# Fitting a nanobody to a RidA family protein

Our target was a RidA family protein from Pseudomonadota: MTTSLTEISTPNAPAAIGPYSQGVQFKGLIFISGQLGLDPKAGTLVGPDVLNQTQQILLNLAAIAESAKTPLSRLLKLTIYLVDLGDFDAVNQLLQQSFKQPYPARTTIGVNALPKGARIEIDAILAKADG

Our starting binder was a nanobody of 113 residues: QVQLQESGGGLVQAGGSLRLSCAASGNDFSLNFMGWYRQAPGKEREFVAAISRLGITNYADSVKGRFTISRDNAKNTVYLQMNSLKPEDTAVYYCASIFSGYWGQGTQVTVSS

In silico complex, binder last:
Amino acid sequence: MTTSLTEISTPNAPAAIGPYSQGVQFKGLIFISGQLGLDPKAGTLVGPDVLNQTQQILLNLAAIAESAKTPLSRLLKLTIYLVDLGDFDAVNQLLQQSFKQPYPARTTIGVNALPKGARIEIDAILAKADG
Amino acid sequence: QVQLQESGGGLVQAGGSLRLSCAASGNDFSLNFMGWYRQAPGKEREFVAAISRLGITNYADSVKGRFTISRDNAKNTVYLQMNSLKPEDTAVYYCASIFSGYWGQGTQVTVSS
């Protein structure tokens, strides 16, 4: 297993616009930076609705993971940031359809604000799919 | 295991239409979030459209208003209706199970001027 940090980058997810990577891999773990519901090319929110933003986040996470040849079924941990915890049940229903048991570990918390006025952000840790 | 088989590709003149189909088999979980991607020669594969079992859709900006993704859950089939085709839509189109990372073999779409 390599001891060096490997950058994960893809044009199929929103570009990193600051001092961070879309994702990094180390010792069989993949860490993906918090994703907003941004269109990968435009870099703007797909819309104001939390469910549309959530589904776009899942596409962005999947694109970053796919660049590391790893499916989202390899998720270990999600952290979910919501501006309004009243959205918890709706987001949870969408995610329930996305995952098979055993579910990834999860934290869901309320926050004051998110970048670009987003309603939801999700970061993720995955187990790299070994070839 | 998931198996995905695309069909409906071909040669069409600019301004024309095609309907792609993706027949899927596998467990119900793997089919909950399905998408279409495309790859032109020498380019990276790019997102086209996606649909969840709840019917929520996503589209790449380049195809909005021209392409429509739909699904028939009883037949485990996903469709891509492609209208107003342009030469830049020429690519191999792939169906994908987004969460599980399974891909079809692809179907060629060629749009002539």
């Amino acid at each position: 297993m390599t001891t060096s940090l490997t950058e994960i980058s893809t044009p199929n997810a929103p570009a990193a616009i600051g001092p961070y990577s879309q994702g990094v891999q180390f010792k069989g773990l993949i860490f993906i930076s918090g994703q907003l519901g941004l269109d990968p090319k435009a870099g703007t929110l797909v819309g104001p609705d939390v469910l549309n933003q959530t589904q776009q986040i899942l596409l962005n996470l999947a694109a970053i993971a796919e660049s590391a040849k790893t499916p989202l079924s390899r998720l270990l941990k999600l952290t979910i940031y919501l501006v309004d915890l009243g959205d918890f049940d709706a987001v949870n229903q969408l995610l329930q359809q996305s995952f098979k048991q055993p579910y990834p570990a999860r934290t869901t918390i309320g926050v004051n604000a998110l970048p670009k006025g987003a309603r939801i952000e999700i970061d993720a840790i995955l187990a790299k799919a070994d070839g | 295991q998931v198996q995905l088989q695309e069909s409906g590709g071909g040669l069409v003149q600019a301004g024309g239409s095609l309907r792609l189909s993706c027949a899927a088999s596998g467990n119900d979980f793997s089919l909950n979030f399905m998408g279409w991607y495309r790859q032109a020669p020498g380019k990276e594969r790019e997102f086209v459209a996606a649909i969840s079992r709840l019917g929520i859709t996503n589209y790449a900006d380049s195809v909005k208003g021209r392409f429509t993704i739909s699904r028939d859950n009883a037949k485990n089939t996903v469709y891509l209706q492609m209208n107003s085709l342009k030469p830049e839509d020429t690519a191999v189109y792939y169906c994908a199970s987004i969460f599980s990372g399974y891909w079809g073999q692809g179907t060629q779409v060629t749009v002539s001027s």

The site centered on the target helix carrying Gln55 and Leu59, flanked by the stretch from Gln97 to Lys100 and a loop containing Leu72. All three of the nanobody's binding loops, CDR1 to CDR3, touched the target, as did part of its framework. Numbering ran sequentially along each chain, without an antibody scheme.

Nothing was measured at the bench: every structure and outcome here was computed. Each design was built on, and compared with, the best so far, which I'll call the template.

## 1. Ile98Val

Let's begin in CDR3, where Ile98 rested against the target's Leu59. Ile98Val was a predicted gain for binding, and the design became the template.

Valine still reached Leu59, while binder residues 56 to 58 picked up contacts with target Asn52, including hydrogen bonds. Perhaps the smaller side chain let CDR2 settle closer.

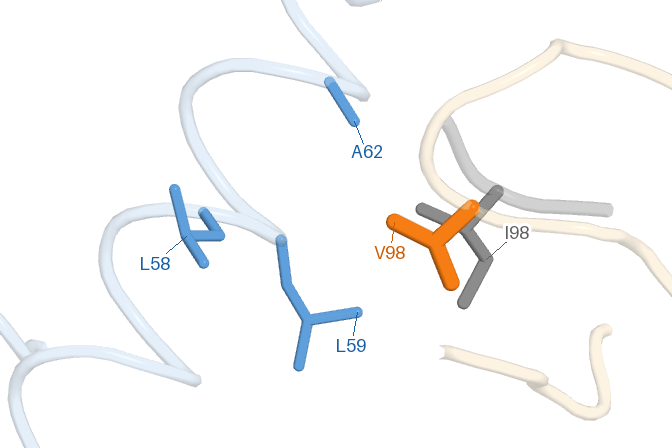
Ile98Val beside target Leu58, Leu59 and Ala62, with the old side chain gray, the new one orange and target residues blue. Each close-up shows one of several predicted models, with close polar atoms joined by dashes; the discussion ignores those that don't recur across predictions.

## 2. Phe29Tyr/Phe33Leu

In CDR1, Phe29 lay against target Phe99 and Lys100, and Phe33 against Gln55 and Leu59. The binder was altered by Phe29Tyr/Phe33Leu. Its modelled grip tightened, and both substitutions were carried forward.

The new side chains kept those partners, Tyr29 added target Ser98, and binder Asn32 gained a hydrogen bond to that serine. A closer CDR1 fit may have been the reason, though neither substitution was tested alone.

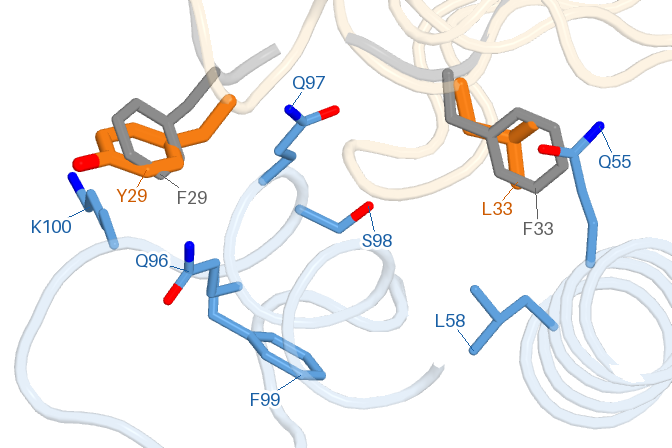
Phe29Tyr/Phe33Leu with target Gln55, Leu58 and Gln96 through Lys100.

## 3. Ile51Ala/Ser52Leu

In CDR2, Ile51 only grazed target Gln55, whereas Ser52 hydrogen-bonded to it. With Ile51Ala/Ser52Leu applied, predicted binding went down, so the template stood.

Leucine touched target Gln55 and Leu94 but offered no side-chain hydrogen bond, and binder Asn32 lost its hold on Gln97 and Ser98. The lost polar contacts may have outweighed new contacts elsewhere, or alanine may have weakened the loop's support.

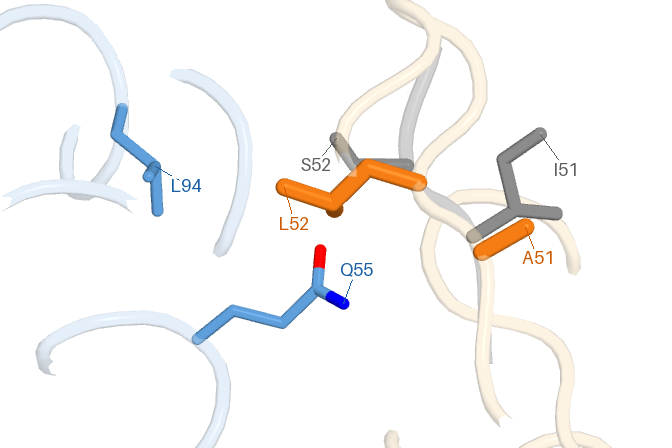
Ile51Ala/Ser52Leu near target Gln55 and Leu94.

## 4. Ser52Asn

Ser52Asn replaced the same binder serine, the partner of target Gln55, on its own. The affinity prediction came back flat, and serine stayed.

Asparagine preserved the hydrogen bond and also leaned on Gln55, although binder Leu54 slipped off target Leu94. One small polar side chain apparently stood in for another.

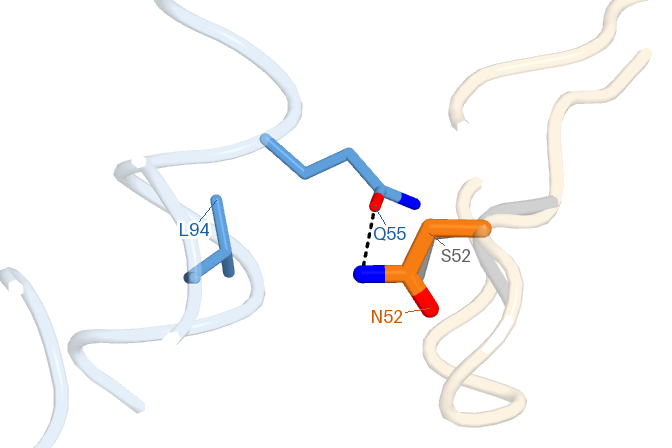
Ser52Asn near target Gln55 and Leu94.

## 5. Asn32Val

Back in CDR1, Asn32 touched target Gln97 and hydrogen-bonded to Ser98. After Asn32Val, the modelled interface was plausibly less stable, and the design was set aside.

Valine kept the Gln97 contact without the hydrogen bond, and the binder's Phe99 parted from the target's Phe99. That suggested position 32 needed a side chain able to hydrogen-bond.

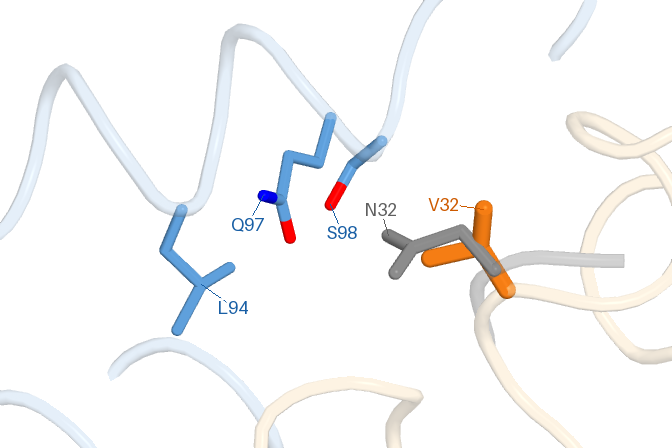
Asn32Val facing target Leu94, Gln97 and Ser98.

## 6. Ser100Gly

Ser100, in CDR3, merely brushed target Pro71. Given Ser100Gly, the binder was predicted to bind no differently, and the template was unchanged.

Glycine made the same glancing contact, so the serine hydroxyl had probably contributed little.

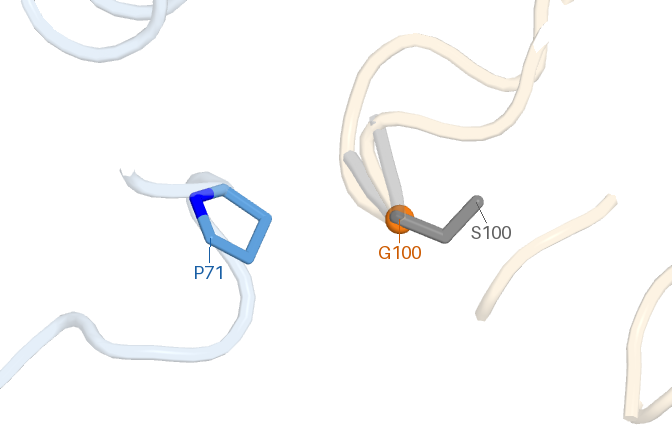
Ser100Gly beside target Pro71.

## 7. Asn58Val/Tyr59Val

Asn58 of CDR2 hydrogen-bonded to target Gln55 and the backbone of target Asn52, while nestling against Gln55 and Leu59. Its neighbor Tyr59 hardly reached target Asp39. Asn58Val/Tyr59Val was a large predicted loss for binding and was dropped.

Val58 retained the packing but neither hydrogen bond, and Val59 had no consistent target contact. The missing bonds were a likely cause, although removing the tyrosine could also have mattered.

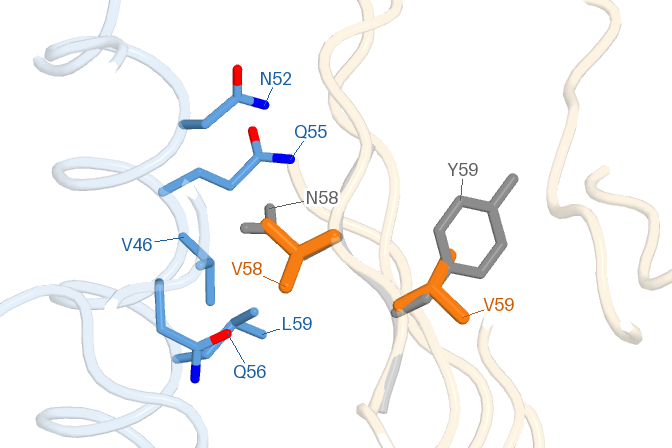
Asn58Val/Tyr59Val with target Asn52, Gln55 and Leu59.

## 8. Asn58His

Next the binder was altered by Asn58His alone, replacing that link between target Asn52 and Gln55. Its predicted grip loosened greatly, and asparagine stayed.

Histidine touched more of the target, adding Val46 and Gln56, and kept the bond to the Asn52 backbone. But the Gln55 hydrogen bond disappeared, as did binder Thr57's backbone bond to target Asn52. Extra contact apparently could not replace well-placed hydrogen bonds.

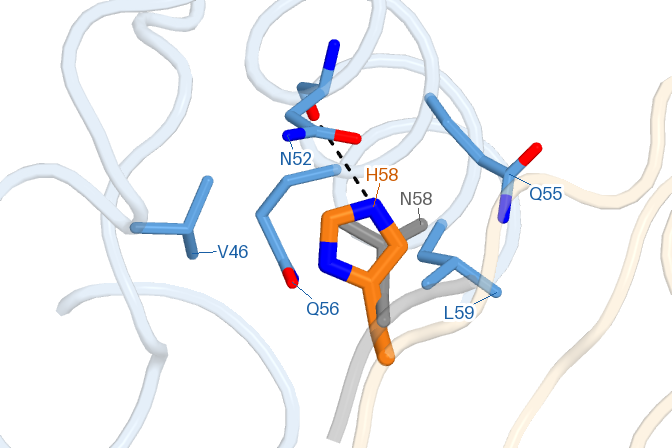
Asn58His among target Val46, Asn52, Gln55, Gln56 and Leu59.

## 9. Ile56Leu

Ile56 of CDR2 sat among target Leu51, Asn52, Gln55 and Leu94, its backbone hydrogen-bonded to Gln55. When Ile56Leu was applied, computed binding stayed flat, and isoleucine was retained.

Leucine reproduced all those contacts, though binder Leu54 lost touch with Leu94. This patch seemed to accept either hydrophobic shape.

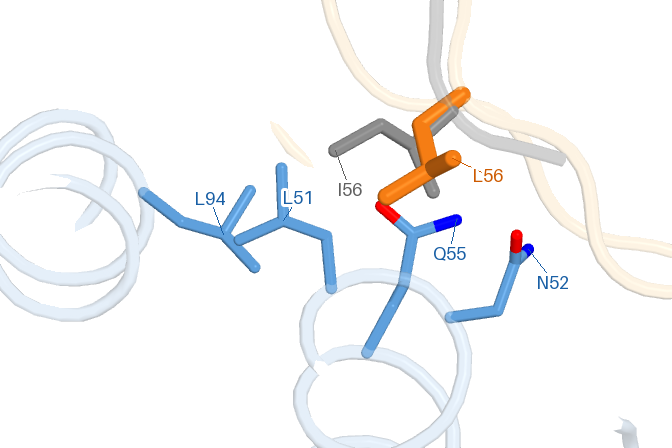
Ile56Leu against target Leu51, Asn52, Gln55 and Leu94.

## 10. Val98Trp/Phe99Asn

In CDR3, Val98 touched target Leu59. Binder Phe99 lay among target Leu58, Leu72, Ser98 and Phe99, and paired backbone to backbone with Leu72 and Ser73. For Val98Trp/Phe99Asn, the affinity prediction pointed down, and neither substitution was kept.

Tryptophan added target Ala62, and asparagine hydrogen-bonded to Ser98, but the phenyl ring's packing and the Ser73 bond were gone. Vacating that largely hydrophobic pocket probably hurt, though tryptophan's bulk may have contributed.

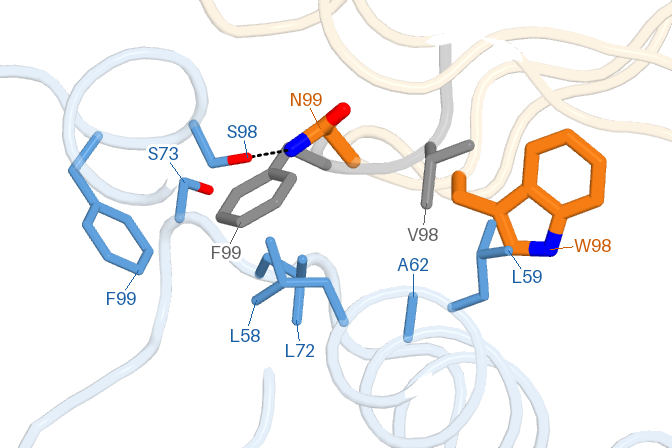
Val98Trp/Phe99Asn with target Leu58, Leu59, Ala62, Leu72, Ser73, Ser98 and Phe99.

## 11. Leu54Val/Asn58Arg/Gly101Asp

In CDR2, Leu54 touched target Leu94 and Gln97, and Asn58 bonded to target Asn52 and Gln55. Gly101 of CDR3 skimmed target Pro71. After Leu54Val/Asn58Arg/Gly101Asp, the interface was predicted to be far less stable, and the design was discarded.

The binder could not be placed reliably, so there were no contacts to interpret. A long, charged arginine at position 58 was a reasonable suspect, but the three effects could not be separated.

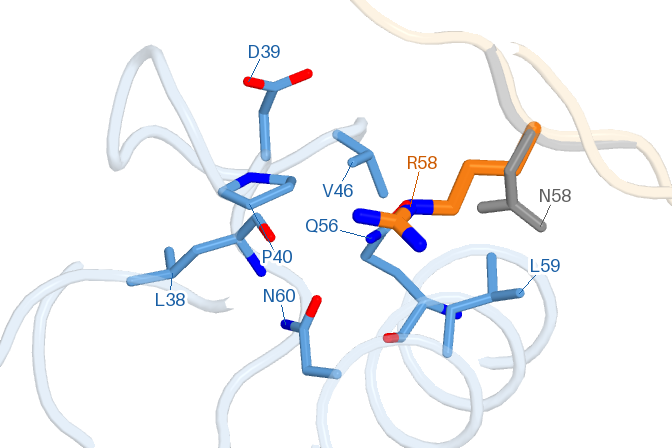
Asn58Arg, with the variant laid onto the template's pose, near target Asp39, Val46, Gln56 and Leu59.

## 12. Ile51Thr/Asn58Ser

Recall that binder Ile51 scarcely met target Gln55, while Asn58 bonded to both Gln55 and Asn52. Given Ile51Thr/Asn58Ser, the binder was expected to bind about as well as before, and the template remained.

Thr51 stayed peripheral. Ser58 gave up the packing and the Asn52 bond, but notice what it kept: the hydrogen bond to Gln55. Valine and histidine had both lost it, which pointed to that bond as this position's main job.

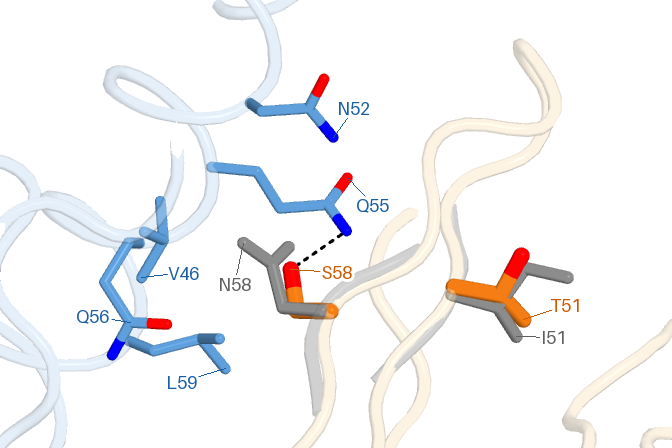
Ile51Thr/Asn58Ser with target Asn52, Gln55 and Leu59.

## 13. Ile56Thr/Val98Arg

Binder Ile56 covered the patch around target Leu51 and Leu94, and Val98 met Leu59. Ile56Thr/Val98Arg was a loss for computed binding and went no further.

The binder shifted on the target. Thr56 now touched Gln56 and Leu59, while Arg98 met Ala62 and formed a salt bridge with Glu66. The new charge pair seemingly did not repay the loss of the original hydrophobic contacts, and either substitution could have driven the move.

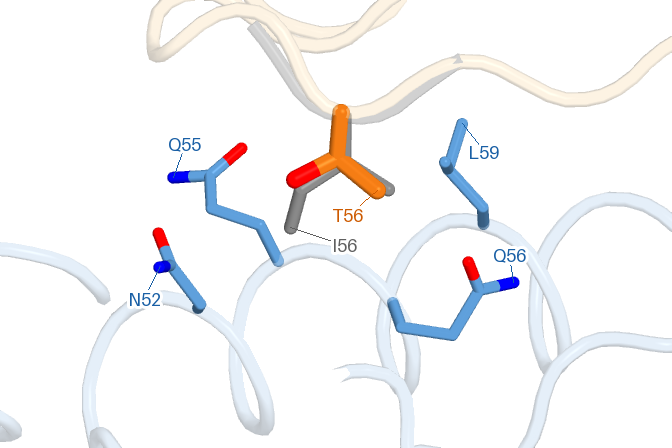
Ile56Thr, with the old binder laid onto the new pose, near target Asn52, Gln55, Gln56 and Leu59.

## 14. Tyr29Leu/Leu54Phe

Tyr29 of CDR1 lay along target Ser98, Phe99 and Lys100, and Leu54 of CDR2 along Leu94 and Gln97. The binder was altered by Tyr29Leu/Leu54Phe. Its modelled grip loosened, so the template held.

Leu29 kept the same partners, whereas Phe54 retained only Gln97. Binder Asp28 gained a salt bridge to Lys100. The contacts did not readily explain this result, since position 54 had also lost Leu94 in neutral designs.

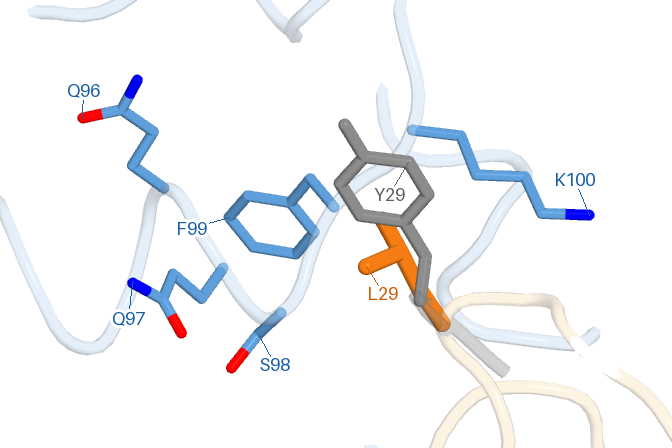
Tyr29Leu alongside target Gln96 through Lys100.

## 15. Leu33Tyr/Tyr59Arg

Leu33 of CDR1 pressed on target Gln55 and Leu59, while Tyr59 of CDR2 made only faint contact with Asp39. With Leu33Tyr/Tyr59Arg applied, predicted binding fell steeply, and the pair was rejected.

Tyr33 kept leucine's partners and Arg59 found no steady one. Elsewhere, binder Asn32, Leu54 and Phe99 each lost a contact. Tyrosine may have crowded the interface, but both designs that replaced Tyr59 fared very badly, so that residue may have supported the binder's own structure.

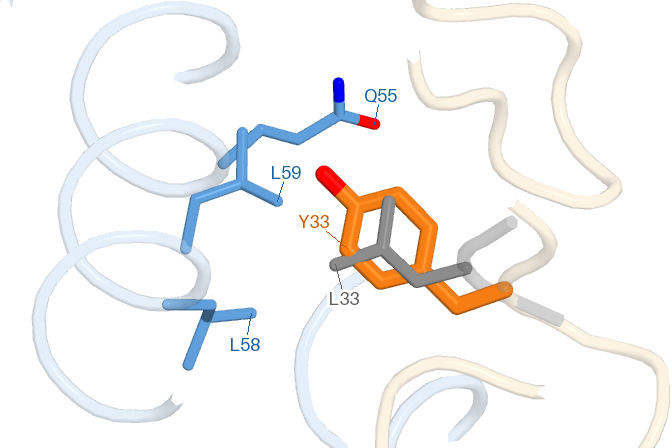
Leu33Tyr against target Gln55, Leu58 and Leu59.

## 16. Asn32Lys/Ser52Asn/Leu54Gly

Binder Asn32 touched target Gln97 and bonded to Ser98, Ser52 bonded to Gln55, and Leu54 rested on Leu94 and Gln97. For Asn32Lys/Ser52Asn/Leu54Gly, the affinity prediction pointed up, and this design became the template.

Lys32 stretched along target Gln97 to Lys100 and hydrogen-bonded to the backbone of Gln96 and Phe99. Carbonyls exposed at the end of a helix generally suit lysine's positive tip. Binder Asn52 took over the bond to Ser98, and Gly54's backbone bonded to Gln97. Binder Arg45 gained a salt bridge to Glu66, while Tyr29 drew away from the target.

Ser52Asn alone had been neutral, so the gain presumably required lysine, glycine or the combination.

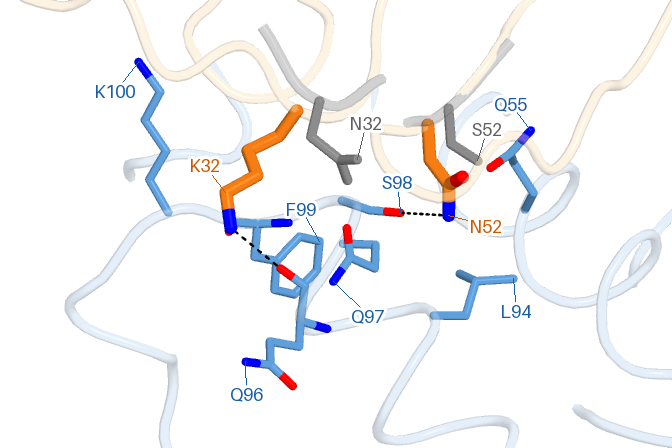
Asn32Lys/Ser52Asn with target Gln55, Leu94 and Gln96 through Lys100.

## The resulting binder and its lessons

Design 16 was the best overall, carrying Phe29Tyr/Asn32Lys/Phe33Leu/Ser52Asn/Leu54Gly/Ile98Val. Its interface was confidently modelled, and its predicted binding was far better than at the start.

Here is its sequence: QVQLQESGGGLVQAGGSLRLSCAASGNDYSLKLMGWYRQAPGKEREFVAAINRGGITNYADSVKGRFTISRDNAKNTVYLQMNSLKPEDTAVYYCASVFSGYWGQGTQVTVSS

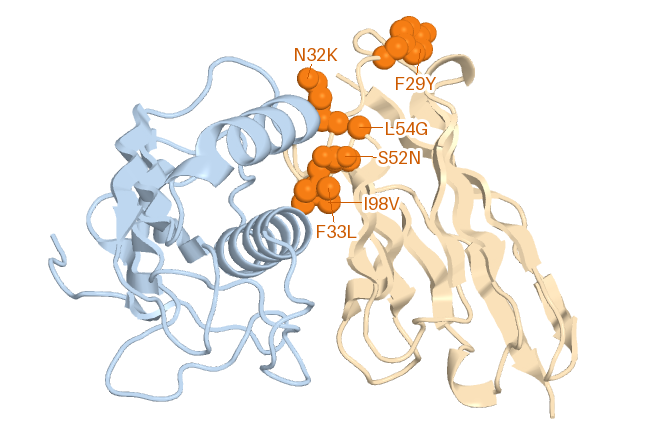
The whole final complex, with the target pale blue, the binder pale orange and side chains that differ from the start as orange spheres.

So what did this target want? Around its Gln55, the predictions favored a small hydrogen-bonding side chain at binder position 58, asparagine or serine, and a hydrophobic isoleucine or leucine at 56. Along the same helix they favored modest aliphatic residues, Leu33 and Val98, with the binder's aromatic Phe99 beside target Leu72.

Toward target Gln96 to Lys100, they favored hydrogen-bond donors at binder positions 32 and 52, best of all lysine and asparagine together with glycine at 54.

They argued against valine at 32 and against losing position 58's bond to Gln55. Less certainly, because these substitutions came in pairs, they also disfavored bulky residues at 98, tyrosine at 33, leucine at 52, polar replacements at 56 or 99, and giving up the binder's Tyr59.